# Designing a minibinder against a Stackebrandtia thioesterase-like protein

Target sequence: MRDLTELDPTALQDVSGRVETIVTQADTAQSLGSGDVPVLGTPRVLALAEAAIVMSLTRRIPTTMTTVGTRVRLRHLAAVPLGRMVAARARLRGRDGNKLTFDISLVDGDNNLVADGEIERALVDRADFLTRLD

Starting binder, 93 residues: RKTEEEELEEFKEMVDDAVKALKKYKGMAEKAKSKRRLALIRFSVEGFAEQVESDGASFMEALEDSDSEETKEVKKAYEKLIKELEEFLEKLQ

In silico complex, binder last:
């Protein structure tokens, strides 16, 4: 098992990730219960941002470790209707021990800002975290 | 940007670490006292396997053109690891 404190400091240089999708009915505020309109729901905005973070960490942390979300600050600035494209991007801002802080943003198909924010994630050992779920 | 040697060393380290982690998961499953505990272990191992496969695919692409004996040995160890992960997950059904 590896500890984050033993990780090569350069392993986390230039960490970024991006995911994109087309807003489906399942992604809407209406379907998620977070509103009653057919636009990308705020819970899904967060989910896409977290997916970009997960992608950004491919080969950047030991496979025996993972991250779990601990804090979110999010502005949801524009609606994206059902059937339109949205892309989420995450970039690692910094690390403090096992805490990783990411800047995130989402844009629509015309590159208009949809959302931005900051997400903190805790780096944990997978097996150790599992023992805590007892 | 990374050399073939650096990619290969990282791949070896990932495989070795994952083999050790799999042994740990197997031990946890042997000692589990409930179906609930086994399900938690199963889902945790599924997440682990997905990450091993994702990192592994990246390493396999990075070493696609390598013919060295060392690369062949690591690729073989990786494929054995994947097979063992799949077999373990099937047993945890």

The target is a fluoroacetyl-CoA-specific thioesterase-like domain-containing protein from Stackebrandtia, possibly a single domain of it. The site combines a loop, including target R59 and T63, with a helical stretch, including target R126, A127 and L130. The binder meets both with its first two helices and also reaches target R2 and D134.

Every structure and binding outcome here comes from computation, not experiment. Each variant is compared with the working design, the best so far. Residues belong to the binder unless labelled as the target's.

## M14→Q, L40→I and G47→D

M14, in helix 1, packs against target T63. In helix 2, L40 grazes target L130 and L133, and G47 grazes target R126. The variant is predicted to bind far worse, and no reliable complex emerges. Added polarity or charge at the interface may be responsible, but the three replacements cannot be separated.

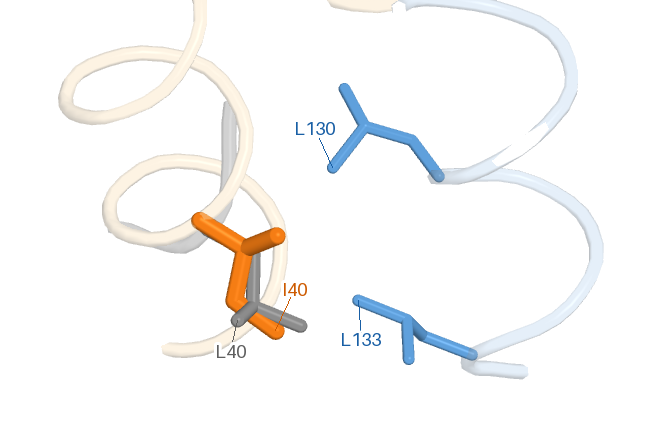
L40→I beside target L130 and L133, with the old side chain gray, the new one orange and target residues blue. Throughout, dashed lines are the polar contacts of just the one model drawn; the text goes by what most predictions agree on, which may be fewer bonds.

## Q51→E and F59→N

Both positions are in helix 2, where Q51 lies against target T63 and R126, and F59 against target R59. The pair comes out behind in the prediction, with its placement uncertain. An acid near an arginine looks attractive, but any benefit may be outweighed by burying a charge or losing the aromatic ring.

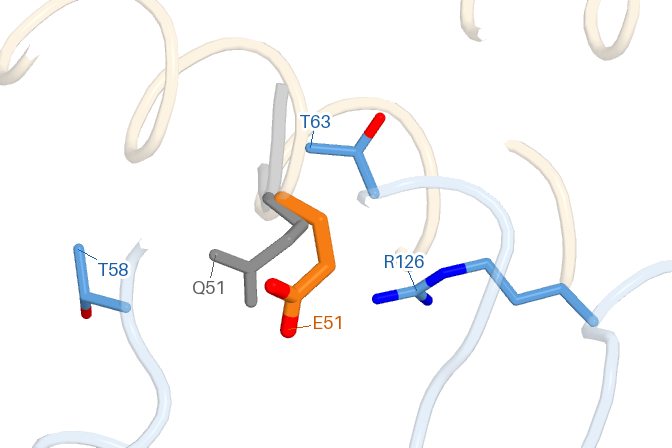
Q51→E overlaid on the earlier pose, with target T58, T63 and R126.

## F59→S

This replacement changes only the ring that rests on target R59. It is predicted to impair binding severely, leaving no dependable pose. Serine, like asparagine, is small and polar, and probably cannot supply the broad surface that phenylalanine offers an arginine.

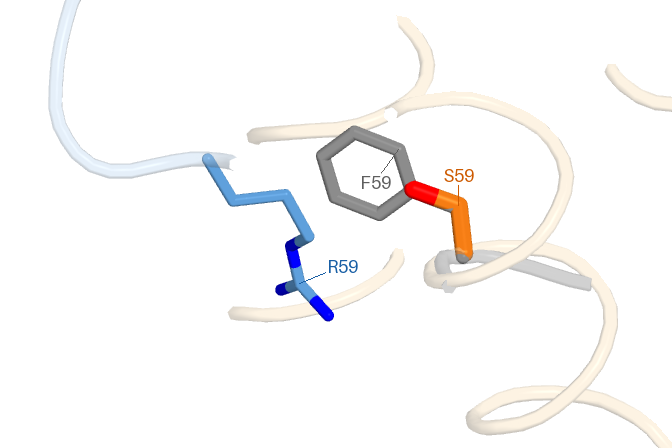
F59→S overlaid on the earlier pose, with target R59.

## E7→N

E7, in helix 1, forms a salt bridge with target R59. The variant scores below the working design. N7 still hydrogen-bonds to the arginine, but a shorter, neutral side chain appears to be an incomplete substitute for glutamate.

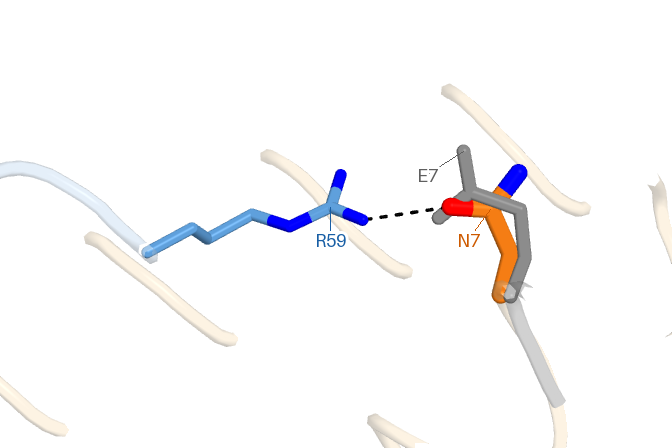
E7→N beside target R59.

## Y25→E, S44→N and F48→Y

Y25 in helix 1 and S44 in helix 2 both touch target L130, while F48 packs against target T63 and R126. Predicted binding falls far behind, and the binder's position is unresolved. Putting a charge beside the target leucine is one plausible cost, though the other two replacements could also contribute.

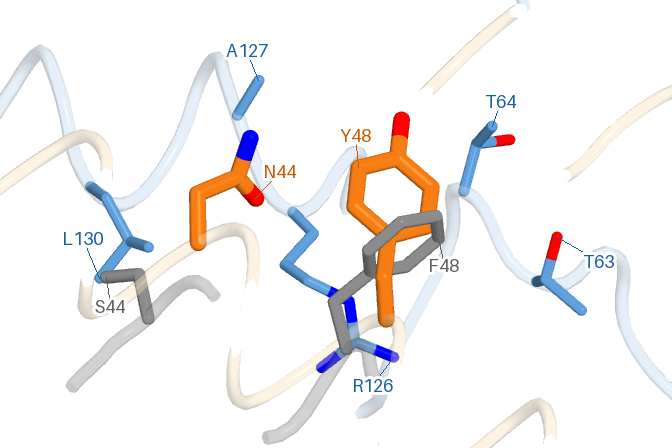
F48→Y and S44→N among target T63, T64, R126, A127 and L130.

## E10→A and V52→I

E10 supplies helix 1's second salt bridge to target R59, and V52 in helix 2 brushes target T63. This variant scores far below the working design and yields no trustworthy complex. Alanine cannot make the salt bridge, and isoleucine may crowd the space between the helices.

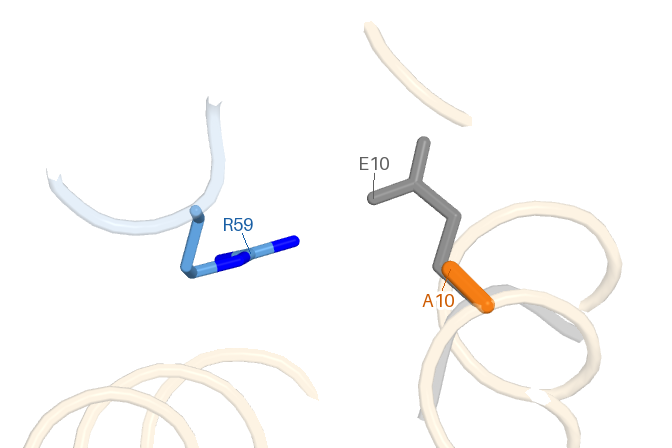
E10→A beside target R59.

## E10→N and L40→Y

Here the same bridging glutamate changes along with L40, which lies at the edge of target L130 and L133. The combination is predicted to bind worse. N10 has no steady target contact, while Y40 packs against target L133. K24 gains a salt bridge to target D128, V52 packs against target T63, and D55 trades packing on that threonine for a hydrogen bond. These gains may be too little to repay the lost bridge to target R59.

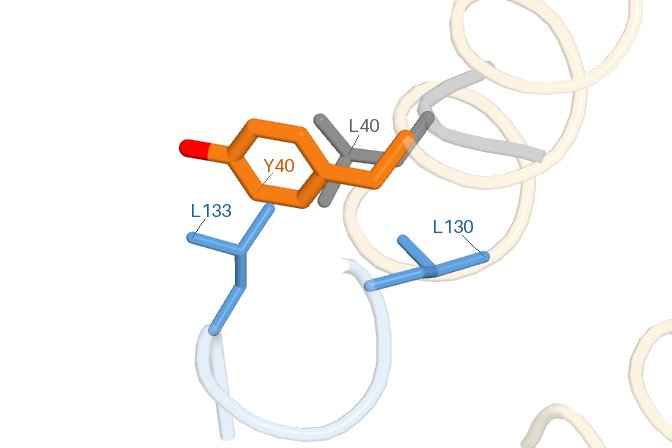
L40→Y beside target L130 and L133.

## D17→H and G47→Q

D17, in helix 1, forms a salt bridge with target R2, and G47 lies just within reach of target R126. The pair comes out far behind in the prediction, without a settled pose. As in the first variant, a side chain now occupies the glycine's position, so crowding is possible, but histidine also gives up an acidic charge.

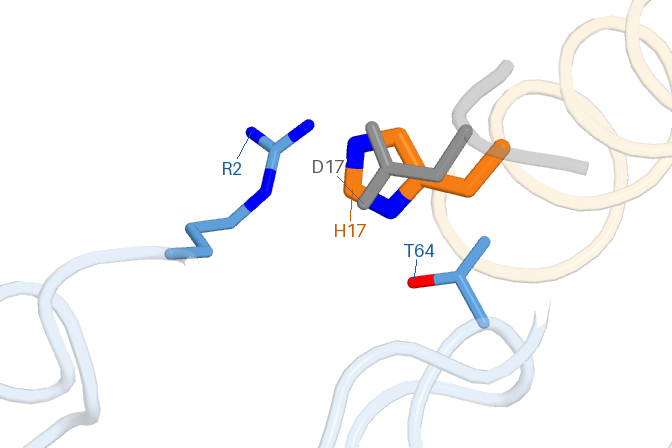
D17→H beside target R2 and T64.

## E4→L and E13→K

In helix 1, E4 has no steady target contact, whereas E13 packs against target R2 and forms a salt bridge with it. Predicted binding is essentially unchanged. Neither new residue holds a contact, and D17 loses its bridge to target R2 as well. Those bridges therefore seem dispensable, which shifts suspicion for the previous result toward G47→Q. The starting binder remains the working design.

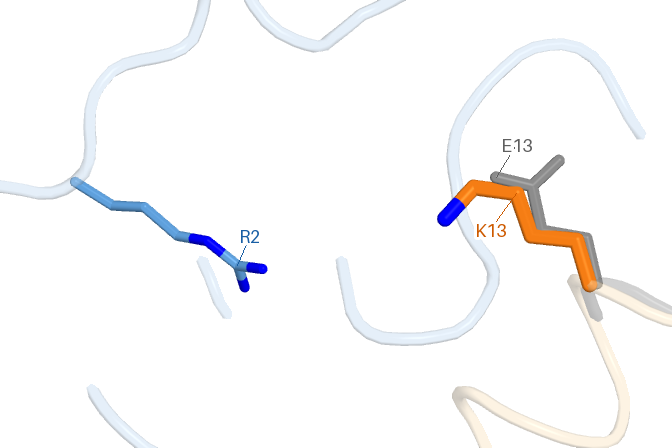
E13→K beside target R2.

## K24→H, Y25→W and Q51→S

K24 rests on target A127, Y25 on target L130, and Q51 on target T63 and R126. Together the replacements are predicted to impair binding greatly, and no clear arrangement of the complex appears. Tryptophan may be too bulky beside the target helix, though nothing isolates its effect.

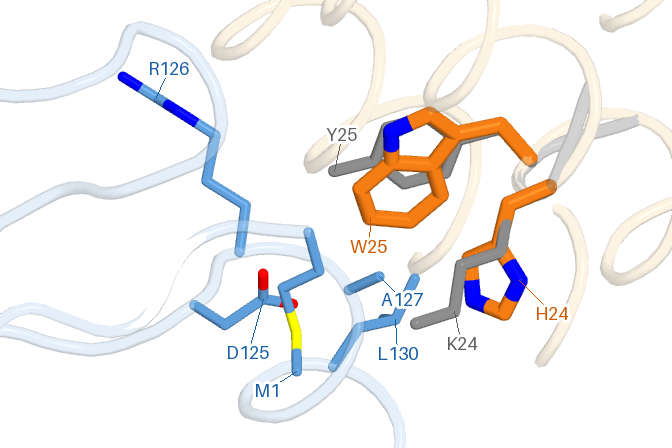
Y25→W and K24→H overlaid on the earlier pose, with target M1, D125, R126, A127 and L130.

## F48→M

F48 sits in the middle of helix 2, spanning target T63 and R126. The variant comes out ahead in the prediction and becomes the working design. M48 keeps the contact with target R126 and shifts from target T63 to T64, while V52 now packs against target T63. Packing on target R2 passes from E13 to D17, and R37 stops packing on target D134 but keeps its salt bridge. A flexible, nonpolar chain probably fits between the target's loop and helix more easily than a rigid ring.

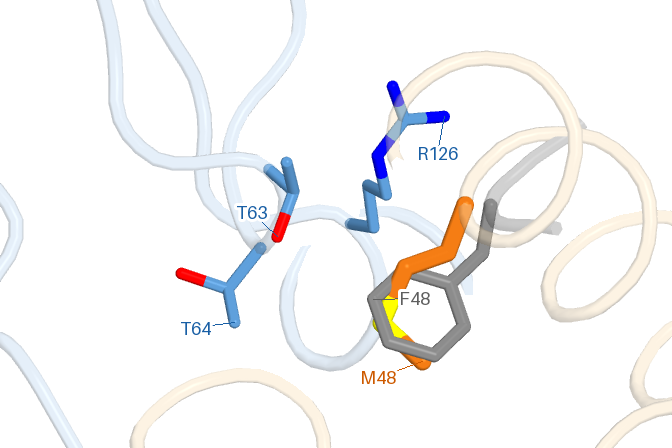
F48→M among target T63, T64 and R126.

## E7→D

This replacement shortens a salt-bridge partner of target R59 by one carbon while keeping its charge. The variant is predicted to bind much worse, with no reliable placement. Both shorter residues tried here lose ground, suggesting that glutamate's reach matters. The contacts do not explain why aspartate suffers a larger setback than asparagine did in the starting binder.

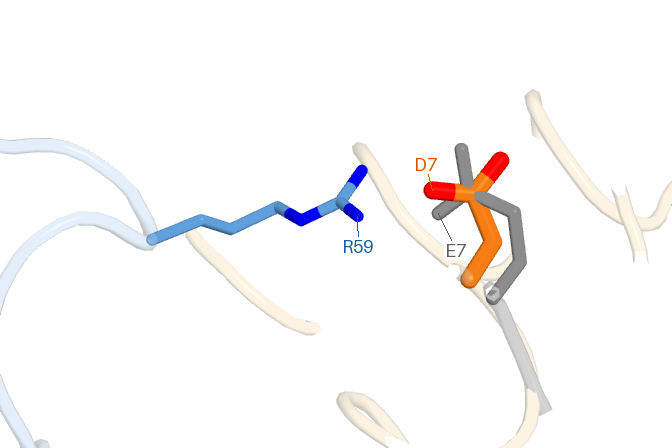
E7→D overlaid on the earlier pose, with target R59.

## E7→D, L40→G and I41→M

The same shortening beside target R59 now accompanies replacements of L40 and I41, which both pack against target L130 in the working design. The variant scores far lower, and its pose is uncertain. Glycine removes nonpolar surface and can loosen a helix, but E7→D alone causes a large setback, so little can be concluded about the other two.

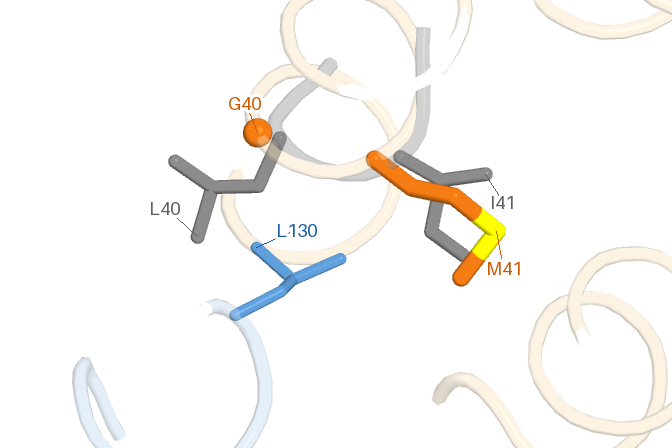
L40→G and I41→M beside target L130.

## K20→Y and A62→R

K20 in helix 1 lightly touches target M1, and A62 in helix 2 lightly touches target R59. The prediction puts this pair far behind and gives no convincing complex. The new arginine may repel target R59 or compete for its acidic partners, although the tyrosine could also interfere.

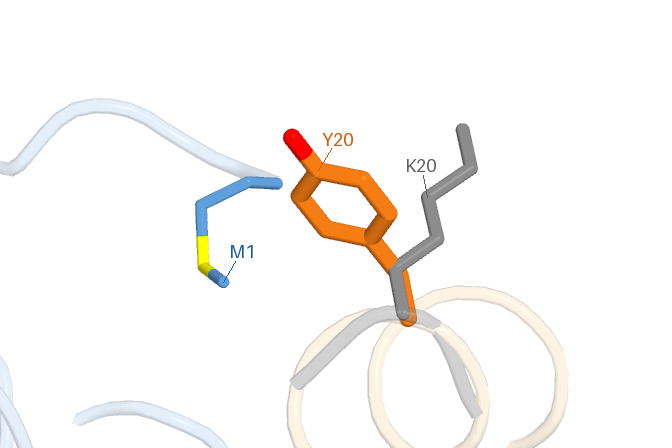
K20→Y overlaid on the earlier pose, with target M1.

## A18→S and F43→A

A18, in helix 1, just reaches target T63, while F43 in helix 2 has no steady target contact. The pair is predicted to improve binding, and both replacements are carried forward. S18 hydrogen-bonds to target T63, and A43 remains out of contact. M48 moves from target T64 to T63, and Q51 gains hydrogen bonds to the backbone of target I61 and P62. D17 stops packing on target R2, as does D55 on target T63. A small hydroxyl partner plausibly suits the threonine, but removing the ring at position 43 may also help the helices settle.

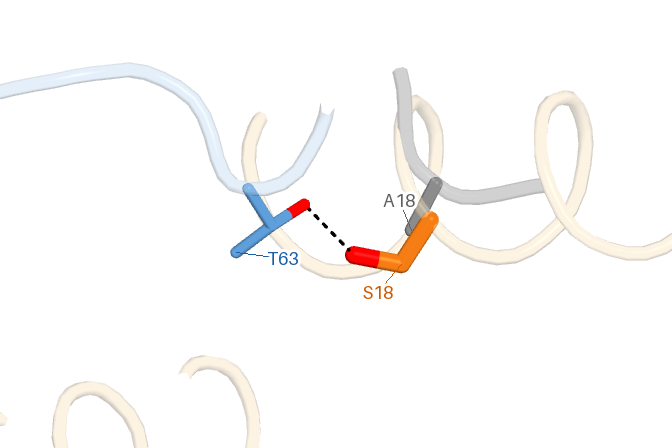
A18→S beside target T63.

## Y25→F, Q51→A and L89→I

Y25 now rests on target A127. Q51 packs against target T63 and hydrogen-bonds to target R126 and the backbone of target I61 and P62. L89, in helix 3, makes no steady target contact.

The variant scores above the working design, and all three replacements are kept. F25 packs across target R126, A127 and L130, while A51 retains only the contact with target T63, and I89 stays out of contact. A21 gains packing on target T64 and D55 on target T63, whereas L40 leaves target L130 and M48 leaves target T63. The broader aromatic contact, or the room freed by alanine, may outweigh the lost hydrogen bonds. Glutamate and serine at position 51 appeared in losing combinations, so that position's own preference remains unclear.

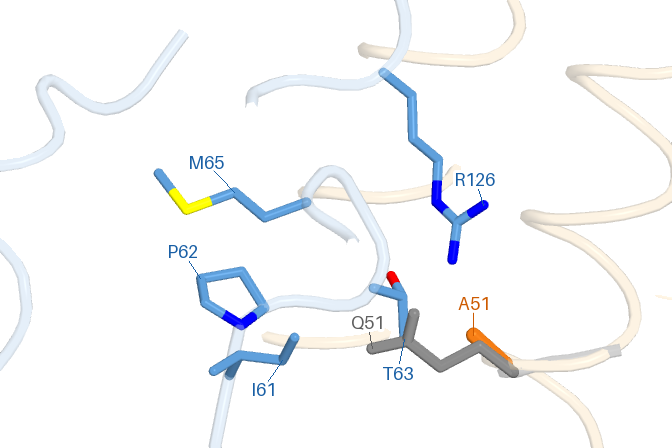
Q51→A among target I61, P62, T63, M65 and R126.

## What this target wants from a binder

The best design carries A18→S, Y25→F, F43→A, F48→M, Q51→A and L89→I. It is predicted to bind far better than the starting binder, with a confidently modelled interface.

Final sequence: RKTEEEELEEFKEMVDDSVKALKKFKGMAEKAKSKRRLALIRASVEGMAEAVESDGASFMEALEDSDSEETKEVKKAYEKLIKELEEFIEKLQ

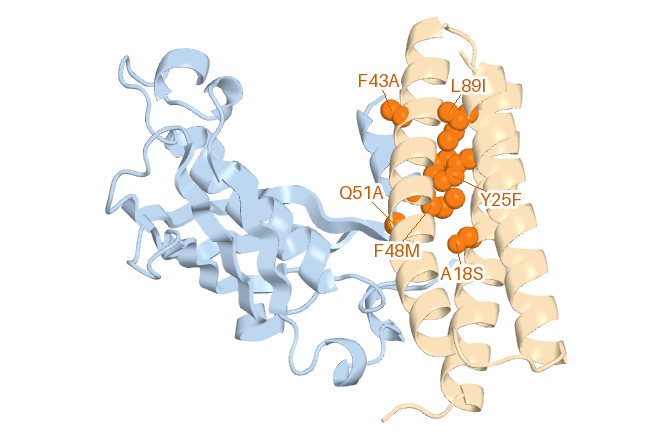
The whole final complex, with the target pale blue, the binder pale orange and side chains that differ from the start as orange spheres.

Around target R59, the predictions favor long acidic side chains at binder positions 7 and 10 and an aromatic ring at 59, supported by hydrogen bonds from D55 and S58. Single replacements back E7 and F59, while the case for E10 rests on combinations.

Around target T63 and T64, they favor compact or flexible residues: S18 as a hydrogen-bond partner, with M14, A21, A51 and V52 providing packing. Methionine at 48, against target R126, is the only gain isolated by a single replacement.

Along the target helix, the favored surface is mostly nonpolar. F25, M28 and I41 cover target L130, L40 meets target L133, and R37 adds a salt bridge to target D134. Bridges to target R2 appear optional.

The predictions argue against shortening E7 or putting a small polar residue at 59. More tentatively, since these changes came in groups, they discourage removing the acid at 10, enlarging G47, placing glutamate or tryptophan at 25, and adding positive charge beside target R59.